The binder covers a patch of strands and adjoining loops on a DUF2190 family protein from Caulobacter. Much of this surface is made of valine, leucine, isoleucine, alanine and glycine, with a tyrosine and a few polar side chains among them. The structures and binding effects described here may be plausible, but all are computed and none is measured.

Target sequence: MSAQIPYAGNPKNIDPGIRVSAVTKSDTAELNARGLYVGTAGDLVITTLEGNDVTFKNVPAGAVLPIYAYKVKQATTAADIVALDVI

Starting binder sequence: SDAEEALRILFARALFMYNVNMGASSERILGMAASITEMIKNVKSKKNKKKYISTFYAHLKQAKKIAKQSGNKEVLKVVKKYMKKLKKLAQ

This is the structural model for those sequences.
């Protein structure tokens, strides 16, 4: 299996530096996410660049949120969250 | 391993939804859906396979909404095709 599995079915085009990483909920751990994918529906609680906590209620499975997040907090009930680096 | 499999499928779904949101071509979306479906077909655990089918079906429903909103008839056709494929795979 090639490194292209995360990029599923686009062998001719180089994805322009899209890096994906699994997100662990934490009230203290910081991440540098320019976007978030949510795999399992629920509430998403993030800390923004300005240090504010924001709750997105009822985020559907498969949603991609183009939001800059410093933290994904423990109060989050959504799951299977993936940080997208490059939007 | 089951953990590596889960991570591969998770990242593939994330990239699929990213490309749908960015308006990628229907050929690219088709290739991605086919790859994810093949990964799911190769899952050995019946319990995990059922979960992956259900989850990707939900993602295809979200992609269907996005394609309808953007008026992208070609992507809509691909998404509907794979919703049918997953329903059959679930039986």
């Amino acid at each position: 299996m090639s490194a292209q599995i995360p990029y599923a079915g686009n062998p001719k085009n180089i994805d322009p530096g899209i890096r994906v990483s699994a997100v662990t909920k934490s009230d203290t751990a910081e991440l540098n996410a320019r976007g978030l994918y949510v795999g399992t529906a629920g509430d998403l609680v993030i800390t923004t660049l300005e240090g504010n906590d924001v709750t997105f209620k009822n985020v559907p499975a498969g949603a991609v949120l183009p939001i800059y997040a410093y933290k994904v907090k423990q109060a989050t009930t959504a799951a299977d969250i993936v940080a997208l680096d490059v939007i | 391993s089951d953990a590596e499999e889960a991570l591969r499928i998770l990242f593939a779904r994330a990239l699929f939804m990213y490309n749908v949101n960015m308006g990628a071509s229907s050929e690219r979306i088709l290739g991605m859906a086919a790859s994810i479906t093949e990964m799911i077909k190769n899952v050995k655990s019946k319990k995990n396979k059922k979960k992956y089918i259900s989850t990707f079906y939900a993602h295809l429903k979200q992609a269907k909404k996005i394609a309808k909103q953007s008026g992208n008839k070609e992507v809509l056709k691909v998404v509907k095709k794979y919703m049918k494929k997953l329903k059959k795979l679930a039986q």

The binder is a helical miniprotein of 91 residues that meets the target mainly through helix 1, with help from helices 2 and 3. Each step makes one or two replacements in the baseline, meaning the best design so far, and is judged against it. All replacements are in the binder.

What happens with Phe11Asn in helix 1?

Result: The modelled interface deteriorates. Phe11 lies across target Val20, Ser21, Ala22 and Val82, whereas asparagine reaches only Val20, and the binder shifts. A small polar side chain probably cannot cover this largely nonpolar patch as the ring does. Phe11 stays.

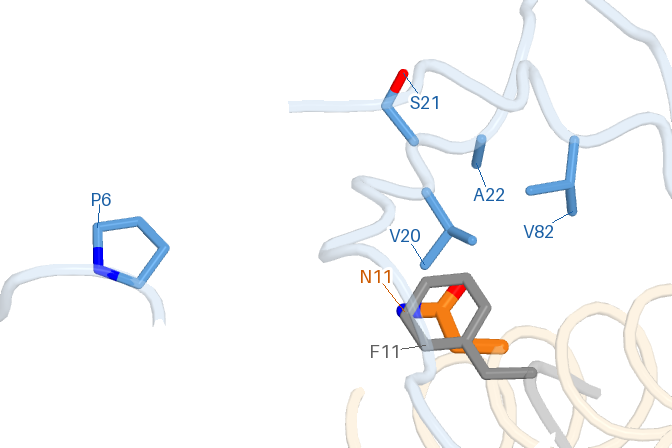
Phe11Asn near target Val20, Ser21, Ala22 and Val82, with the old side chain gray, the new one orange and target residues blue. Only one of the repeated predictions is pictured each time, with dashes for its possible hydrogen bonds; the text counts only contacts that most of the models share.

How does the binder respond to Met17Ser with Tyr18His?

Result: The pair is predicted to impair binding. In the baseline, these helix 1 residues rest against the target, Met17 on Tyr37 and Gly62, and Tyr18 on Ile18 and Ile87. The variant sits in a different pose, where both new side chains merely graze target Gly9. Lost hydrophobic bulk is a likely cause, though the two effects cannot be separated. Neither replacement is kept.

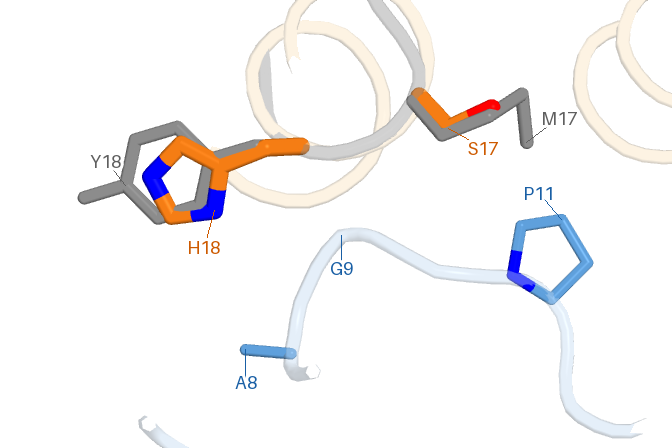
Met17Ser and Tyr18His near target Ala8, Gly9 and Pro11, with the old binder laid onto the new pose.

What do Tyr18Met and Thr55Ser do together?

Result: This variant is a poorer predicted binder. Methionine keeps the tyrosine's contacts with target Ile18 and Ile87 and adds Leu84. In helix 3, serine gives up the threonine's faint touch on target Gly39. The contacts offer no clear explanation, although a flexible chain may be a poor substitute for a rigid ring. The baseline stands.

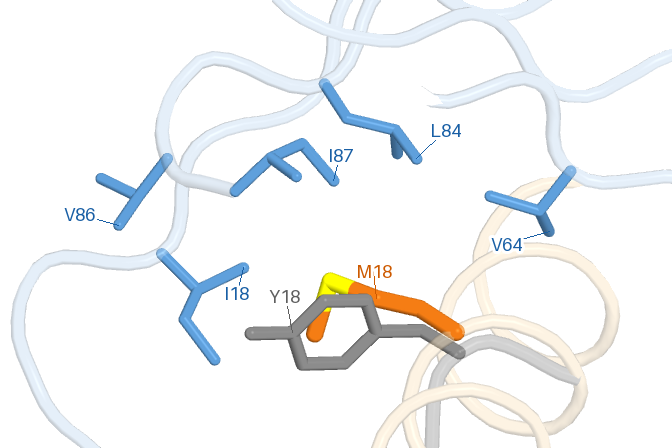
Tyr18Met among target Ile18, Val64, Leu84, Val86 and Ile87.

What is the effect of Leu15Arg in helix 1?

Result: The modelled interface improves. Leucine lies against target Pro6, Tyr7 and Val20. With the pose shifted, arginine leaves Pro6 and Tyr7, keeps Val20, and both leans on Ile18 and forms a hydrogen bond to its backbone. A long nonpolar stem with a polar tip seems to suit a spot where hydrophobic side chains border an accessible backbone. Leu15Arg enters the baseline.

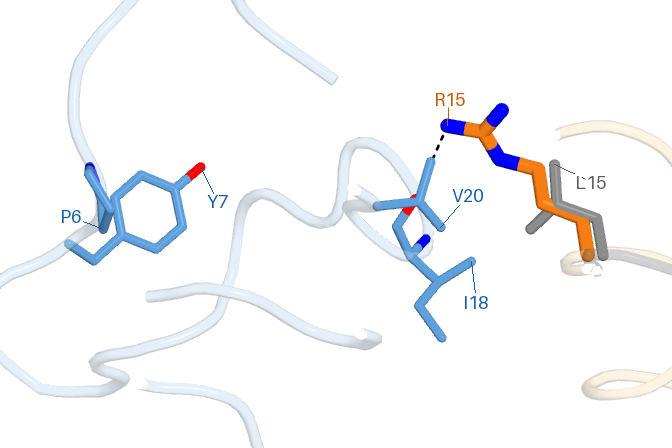
Leu15Arg beside target Pro6, Tyr7, Ile18 and Val20.

How does Ala24Tyr, in a binder loop, fare?

Result: Predicted binding is essentially unchanged. Neither alanine nor tyrosine makes lasting contact with the target, so the ring apparently has nothing to engage. The pose moves and binder Arg15 stops leaning on target Ile18, with little net effect. Ala24 remains.

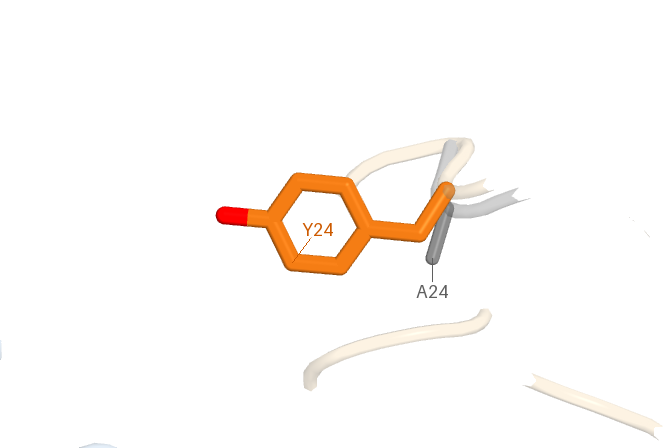
Ala24Tyr, with the old binder laid onto the new pose and no target residue near enough to draw.

What comes of Arg13Phe with His59Asn?

Result: The variant is expected to be a much weaker binder, and it cannot be placed reliably on the target. In the baseline, Arg13 in helix 1 and His59 in helix 3 each form a hydrogen bond to target Tyr37, and His59 also rests against Tyr37, Ala61 and Gly62. Changing both partners of the tyrosine at once may be too disruptive in this baseline, but that says little about either replacement alone. The pair is set aside.

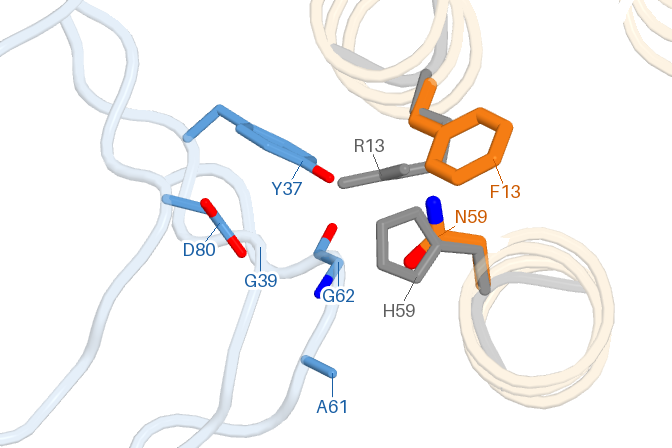
Arg13Phe and His59Asn near target Tyr37, Ala61 and Gly62, with the variant laid onto the earlier pose.

What happens when Ala14Val accompanies Asn21Phe?

Result: The modelled interface deteriorates sharply, leaving no dependable placement. Both positions are in helix 1, where Ala14 nestles against target Tyr37 and Val82, and Asn21 meets target Val64. Each replacement adds bulk at an existing contact, so crowding is plausible, though either could be responsible. Both are dropped.

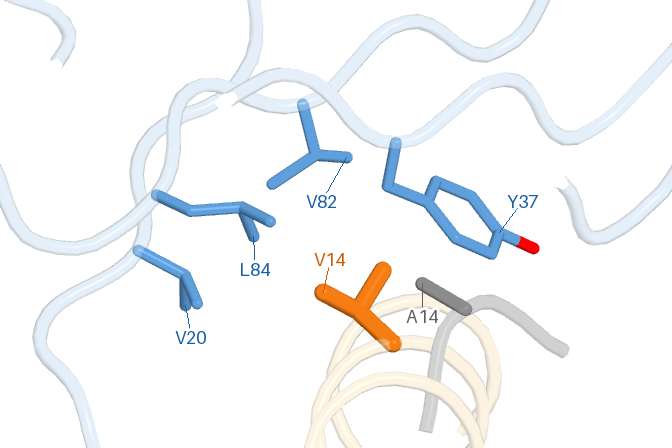
Ala14Val near target Val20, Tyr37, Val82 and Leu84.

What does Ala14Glu do by itself?

Result: It is predicted to destabilize the complex severely, and the binder's position becomes uncertain. The alanine's methyl group fits against target Tyr37 and Val82. Glutamate would bring both extra size and a charge into that mostly nonpolar space, which probably explains the loss. Ala14 stays.

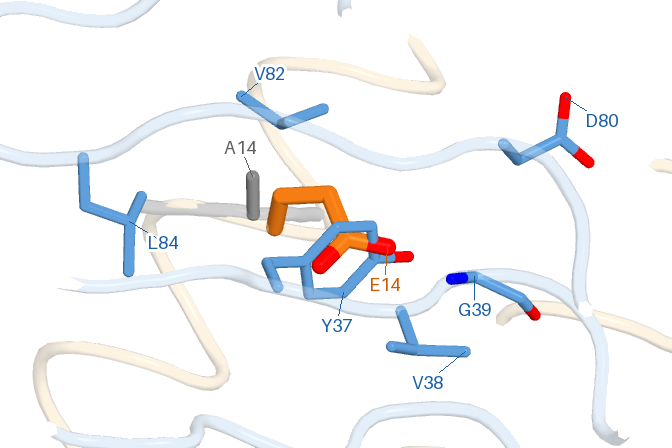
Ala14Glu near target Tyr37, Asp80, Val82 and Leu84, with the variant laid onto the earlier pose.

How does Arg13Phe fare alongside Thr55Lys?

Result: This design is expected to be a stronger binder. Phe13 only brushes target Tyr37, giving up the arginine's hydrogen bond. Thr55 has no steady partner in the baseline, while lysine reaches target Asp80 and forms a salt bridge. The pose shifts, and binder Arg15 no longer leans on target Ile18. The new charge pair is the most visible reason for the gain, although its share is not isolated. Both replacements are carried forward.

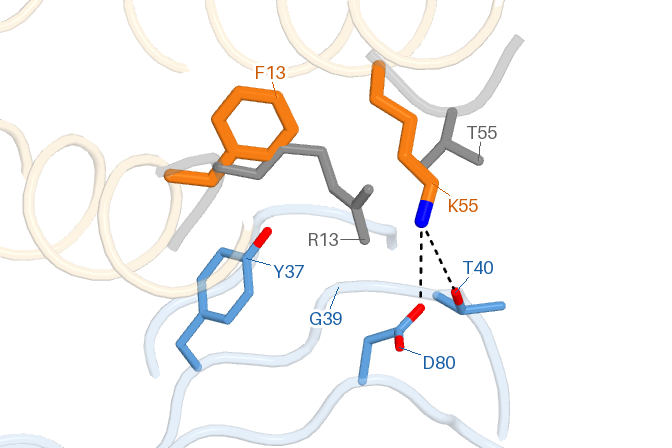
Thr55Lys and Arg13Phe near target Tyr37, Gly39, Thr40 and Asp80.

What follows from Leu7Ala with Arg28Met?

Result: The pair is predicted to impair binding greatly. Leu7 in helix 1 just grazes target Ala22, and Arg28 in helix 2 lightly touches target Asp15 and Gly17. Neither new side chain holds a contact. Such faint contacts hardly account for so large a loss. Charge attraction may contribute, since Arg28 forms a salt bridge with Asp15 in the starting design. The baseline is retained.

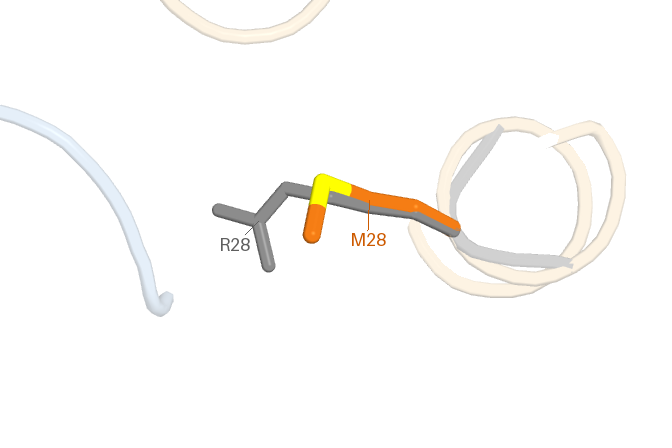
Arg28Met, with the old binder laid onto the new pose and no target residue near enough to draw.

What is the outcome of Arg15Tyr with Glu27Lys?

Result: The variant is a far poorer predicted binder. Like arginine, Tyr15 meets target Val20 and forms a hydrogen bond to the Ile18 backbone, and it also lies against Tyr7 and Ile18. Position 27 in helix 2 has no steady target contact before or after.

As the pose shifts, binder Phe11 loses target Ala22 and binder Tyr18 loses target Leu84. Binder His59 gains target Gly39, and binder Gln62 trades target Gly62 for Pro60. The rearrangement or the charge reversal could be at fault; keeping the hydrogen bond is evidently not enough. Neither replacement is adopted.

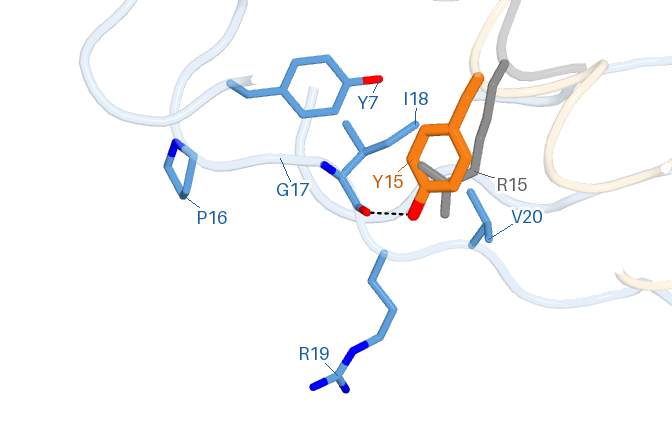
Arg15Tyr beside target Tyr7, Ile18 and Val20.

How does the complex respond to Leu10Phe and Arg15Val?

Result: The modelled interface deteriorates badly, and no trustworthy pose emerges. Leu10 in helix 1 fits against target Tyr37, Asp80 and Val82, where a ring may be too large. Valine at position 15 has no side-chain donor to replace the arginine's hydrogen bond to target Ile18. Either change could hurt, and both are discarded.

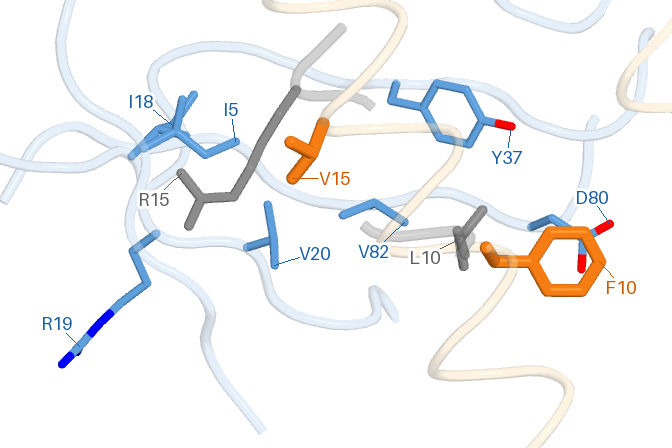
Leu10Phe and Arg15Val near target Ile18, Val20, Tyr37, Asp80 and Val82.

What about Met17Phe with Glu27Gln?

Result: Together they are predicted to destabilize the complex markedly. Phenylalanine keeps the methionine's contacts with target Tyr37 and Gly62 and adds Val64, while binder Gln62 loses its contact with target Gly62. Position 27 stays clear of the target. The contacts do not explain the size of the drop. This step and the Glu27Lys step both remove the same negative charge, but neither tests that change alone. Met17 and Glu27 remain.

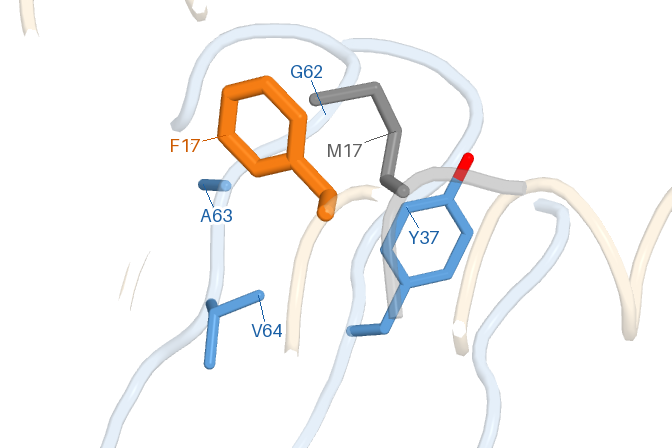
Met17Phe beside target Tyr37, Gly62, Ala63 and Val64.

What do Leu30Glu and His59Asn produce?

Result: The design is a better predicted binder. Asn59 preserves the histidine's hydrogen bond and close contact with target Tyr37 but no longer reaches Gly62. Position 30 in helix 2 makes no steady target contact as leucine or glutamate. A compact polar group may fit better beside the tyrosine, or Glu30 may act indirectly.

Both replacements join the baseline. It now holds Phe13 and Asn59, the pair that fared so poorly before Lys55 and Glu30 were present, which suggests that their effect depends on the surrounding sequence.

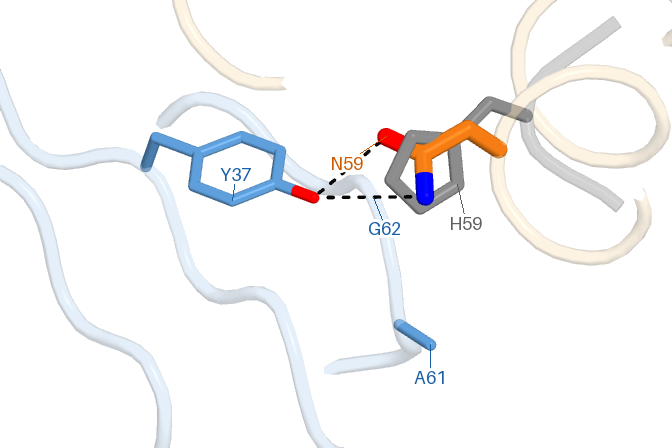
His59Asn near target Tyr37, Ala61 and Gly62.

What happens with Phe13Met and Asn59His?

Result: A weaker binder is expected. Methionine skims target Tyr37 much as phenylalanine does. Histidine keeps the hydrogen bond to Tyr37 and spreads onto Gly39, Ala61 and Gly62, while binder Lys55 gains a hydrogen bond to the target's Gly39 backbone. These added contacts do not explain a loss. The outcome fits a preference for asparagine in this setting, though Met13 may contribute. The baseline is unchanged.

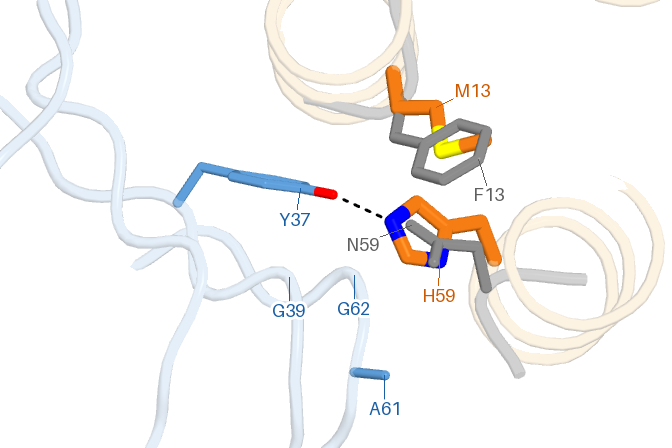
Asn59His and Phe13Met near target Tyr37, Gly39, Ala61 and Gly62.

What does Leu10Phe do on its own?

Result: It is predicted to impair binding severely, with no reliable pose. The space that leucine fills against target Tyr37, Asp80 and Val82 seems unable to take a broad, rigid ring. This replacement alone could therefore account for the poor showing of its earlier pairing with Arg15Val. Leu10 stays.

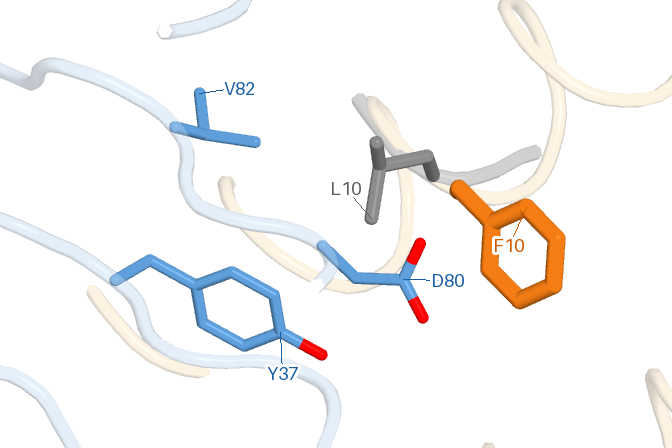
Leu10Phe near target Tyr37, Asp80 and Val82, with the variant laid onto the earlier pose.

How do Arg15Lys and Lys55His compare with the baseline?

Result: The modelled interface deteriorates. Lys15 still meets target Val20 but lacks the hydrogen bond to the Ile18 backbone. In the baseline, Lys55 has a hydrogen bond to target Thr40 as well as its salt bridge with Asp80; the shorter, mostly uncharged histidine only brushes Asp80. Binder Leu10 also loses target Tyr37. The missing polar links probably matter, in unknown proportions, and neither replacement is kept.

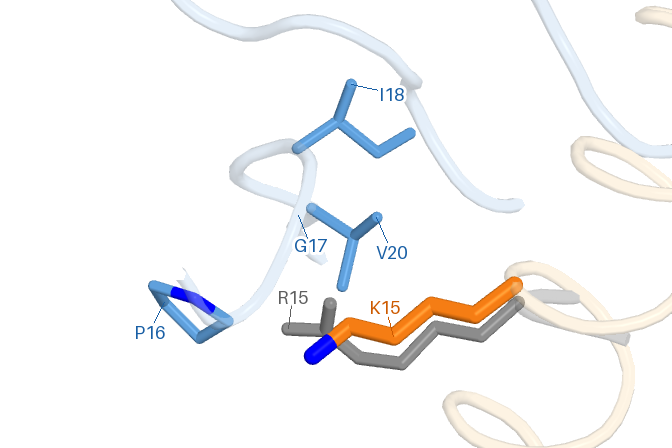
Arg15Lys near target Pro16, Gly17, Ile18 and Val20.

What is the effect of Ala58Leu in helix 3?

Result: The variant is expected to bind about as well as the baseline. Leucine turns a light touch on target Ala61 into a fuller contact, and the pose shifts. There appears to be room here, but little to gain from filling it. Ala58 is retained.

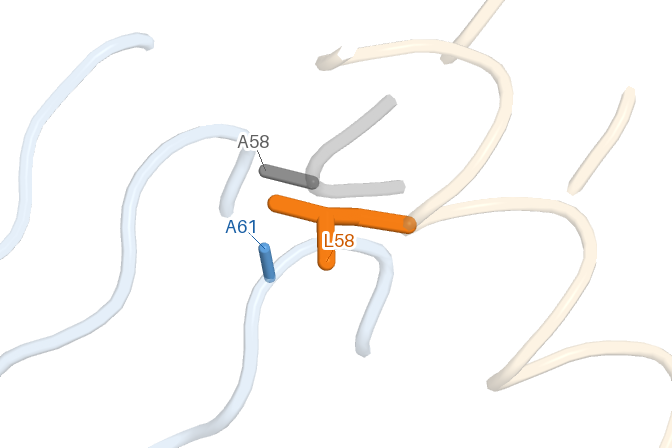
Ala58Leu beside target Ala61.

What comes of Ala14Phe with Ala58Val?

Result: This variant is a much poorer predicted binder and has no dependable placement. Ala14 sits close against target Tyr37 and Val82, while Ala58 only grazes target Ala61. Because position 58 tolerates leucine and every variant with a larger residue at position 14 fares very poorly, Phe14 is the likelier cause, though it is not tested alone. Both replacements are dropped.

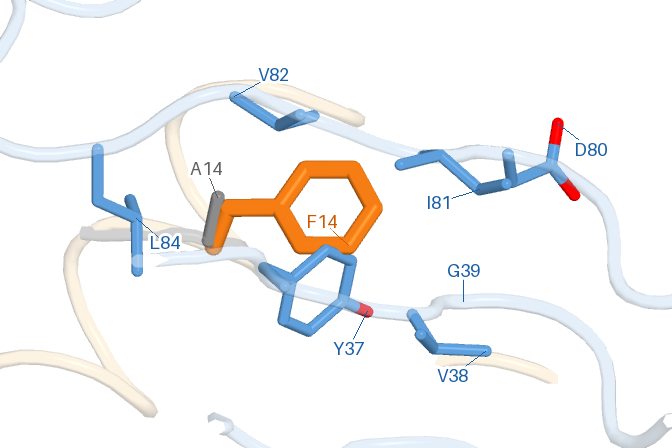
Ala14Phe near target Tyr37, Asp80, Val82 and Leu84, with the variant laid onto the earlier pose.

The best design overall carries Arg13Phe, Leu15Arg, Leu30Glu, Thr55Lys and His59Asn. It is a far better predicted binder than the starting design, and its interface is modelled with confidence.

Final binder sequence: SDAEEALRILFAFARFMYNVNMGASSERIEGMAASITEMIKNVKSKKNKKKYISKFYANLKQAKKIAKQSGNKEVLKVVKKYMKKLKKLAQ

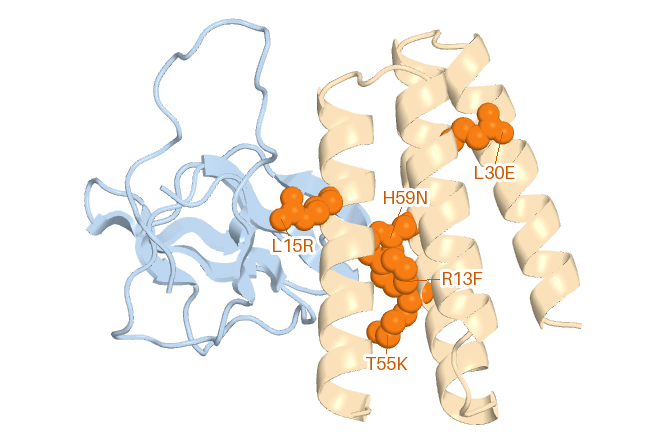
The whole final complex, with the target pale blue, the binder pale orange and side chains that differ from the start as orange spheres.

What does this target want from a binder?

The predictions favor a closely fitted hydrophobic face on helix 1. Binder Leu10 and the small Ala14 sit against target Tyr37 and Val82, and the ring of Phe11 covers target Val20, Ala22 and Val82. Single replacements support all three choices. With less direct evidence, the predictions also favor binder Met17 against target Tyr37 and Gly62, and binder Tyr18 against target Ile18 and Leu84. Binder Asn21 and Gln62 complete the interface at target Val64 and Gly62.

Around that core, the favored side chains make specific polar links: binder Arg15 to the target's Ile18 backbone, Lys55 to target Asp80 and Thr40, and Asn59 to target Tyr37. Of these, only Arg15 is introduced on its own.

The predictions argue against added bulk or charge at binder position 14, a phenylalanine at 10, and a small polar residue at 11. They also suggest caution with Leu7, Glu27 and Arg28, which change only in pairs that fare very poorly. Larger side chains at 24 or 58 bring no predicted benefit, and extra contacts alone are no sign of a better modelled interface.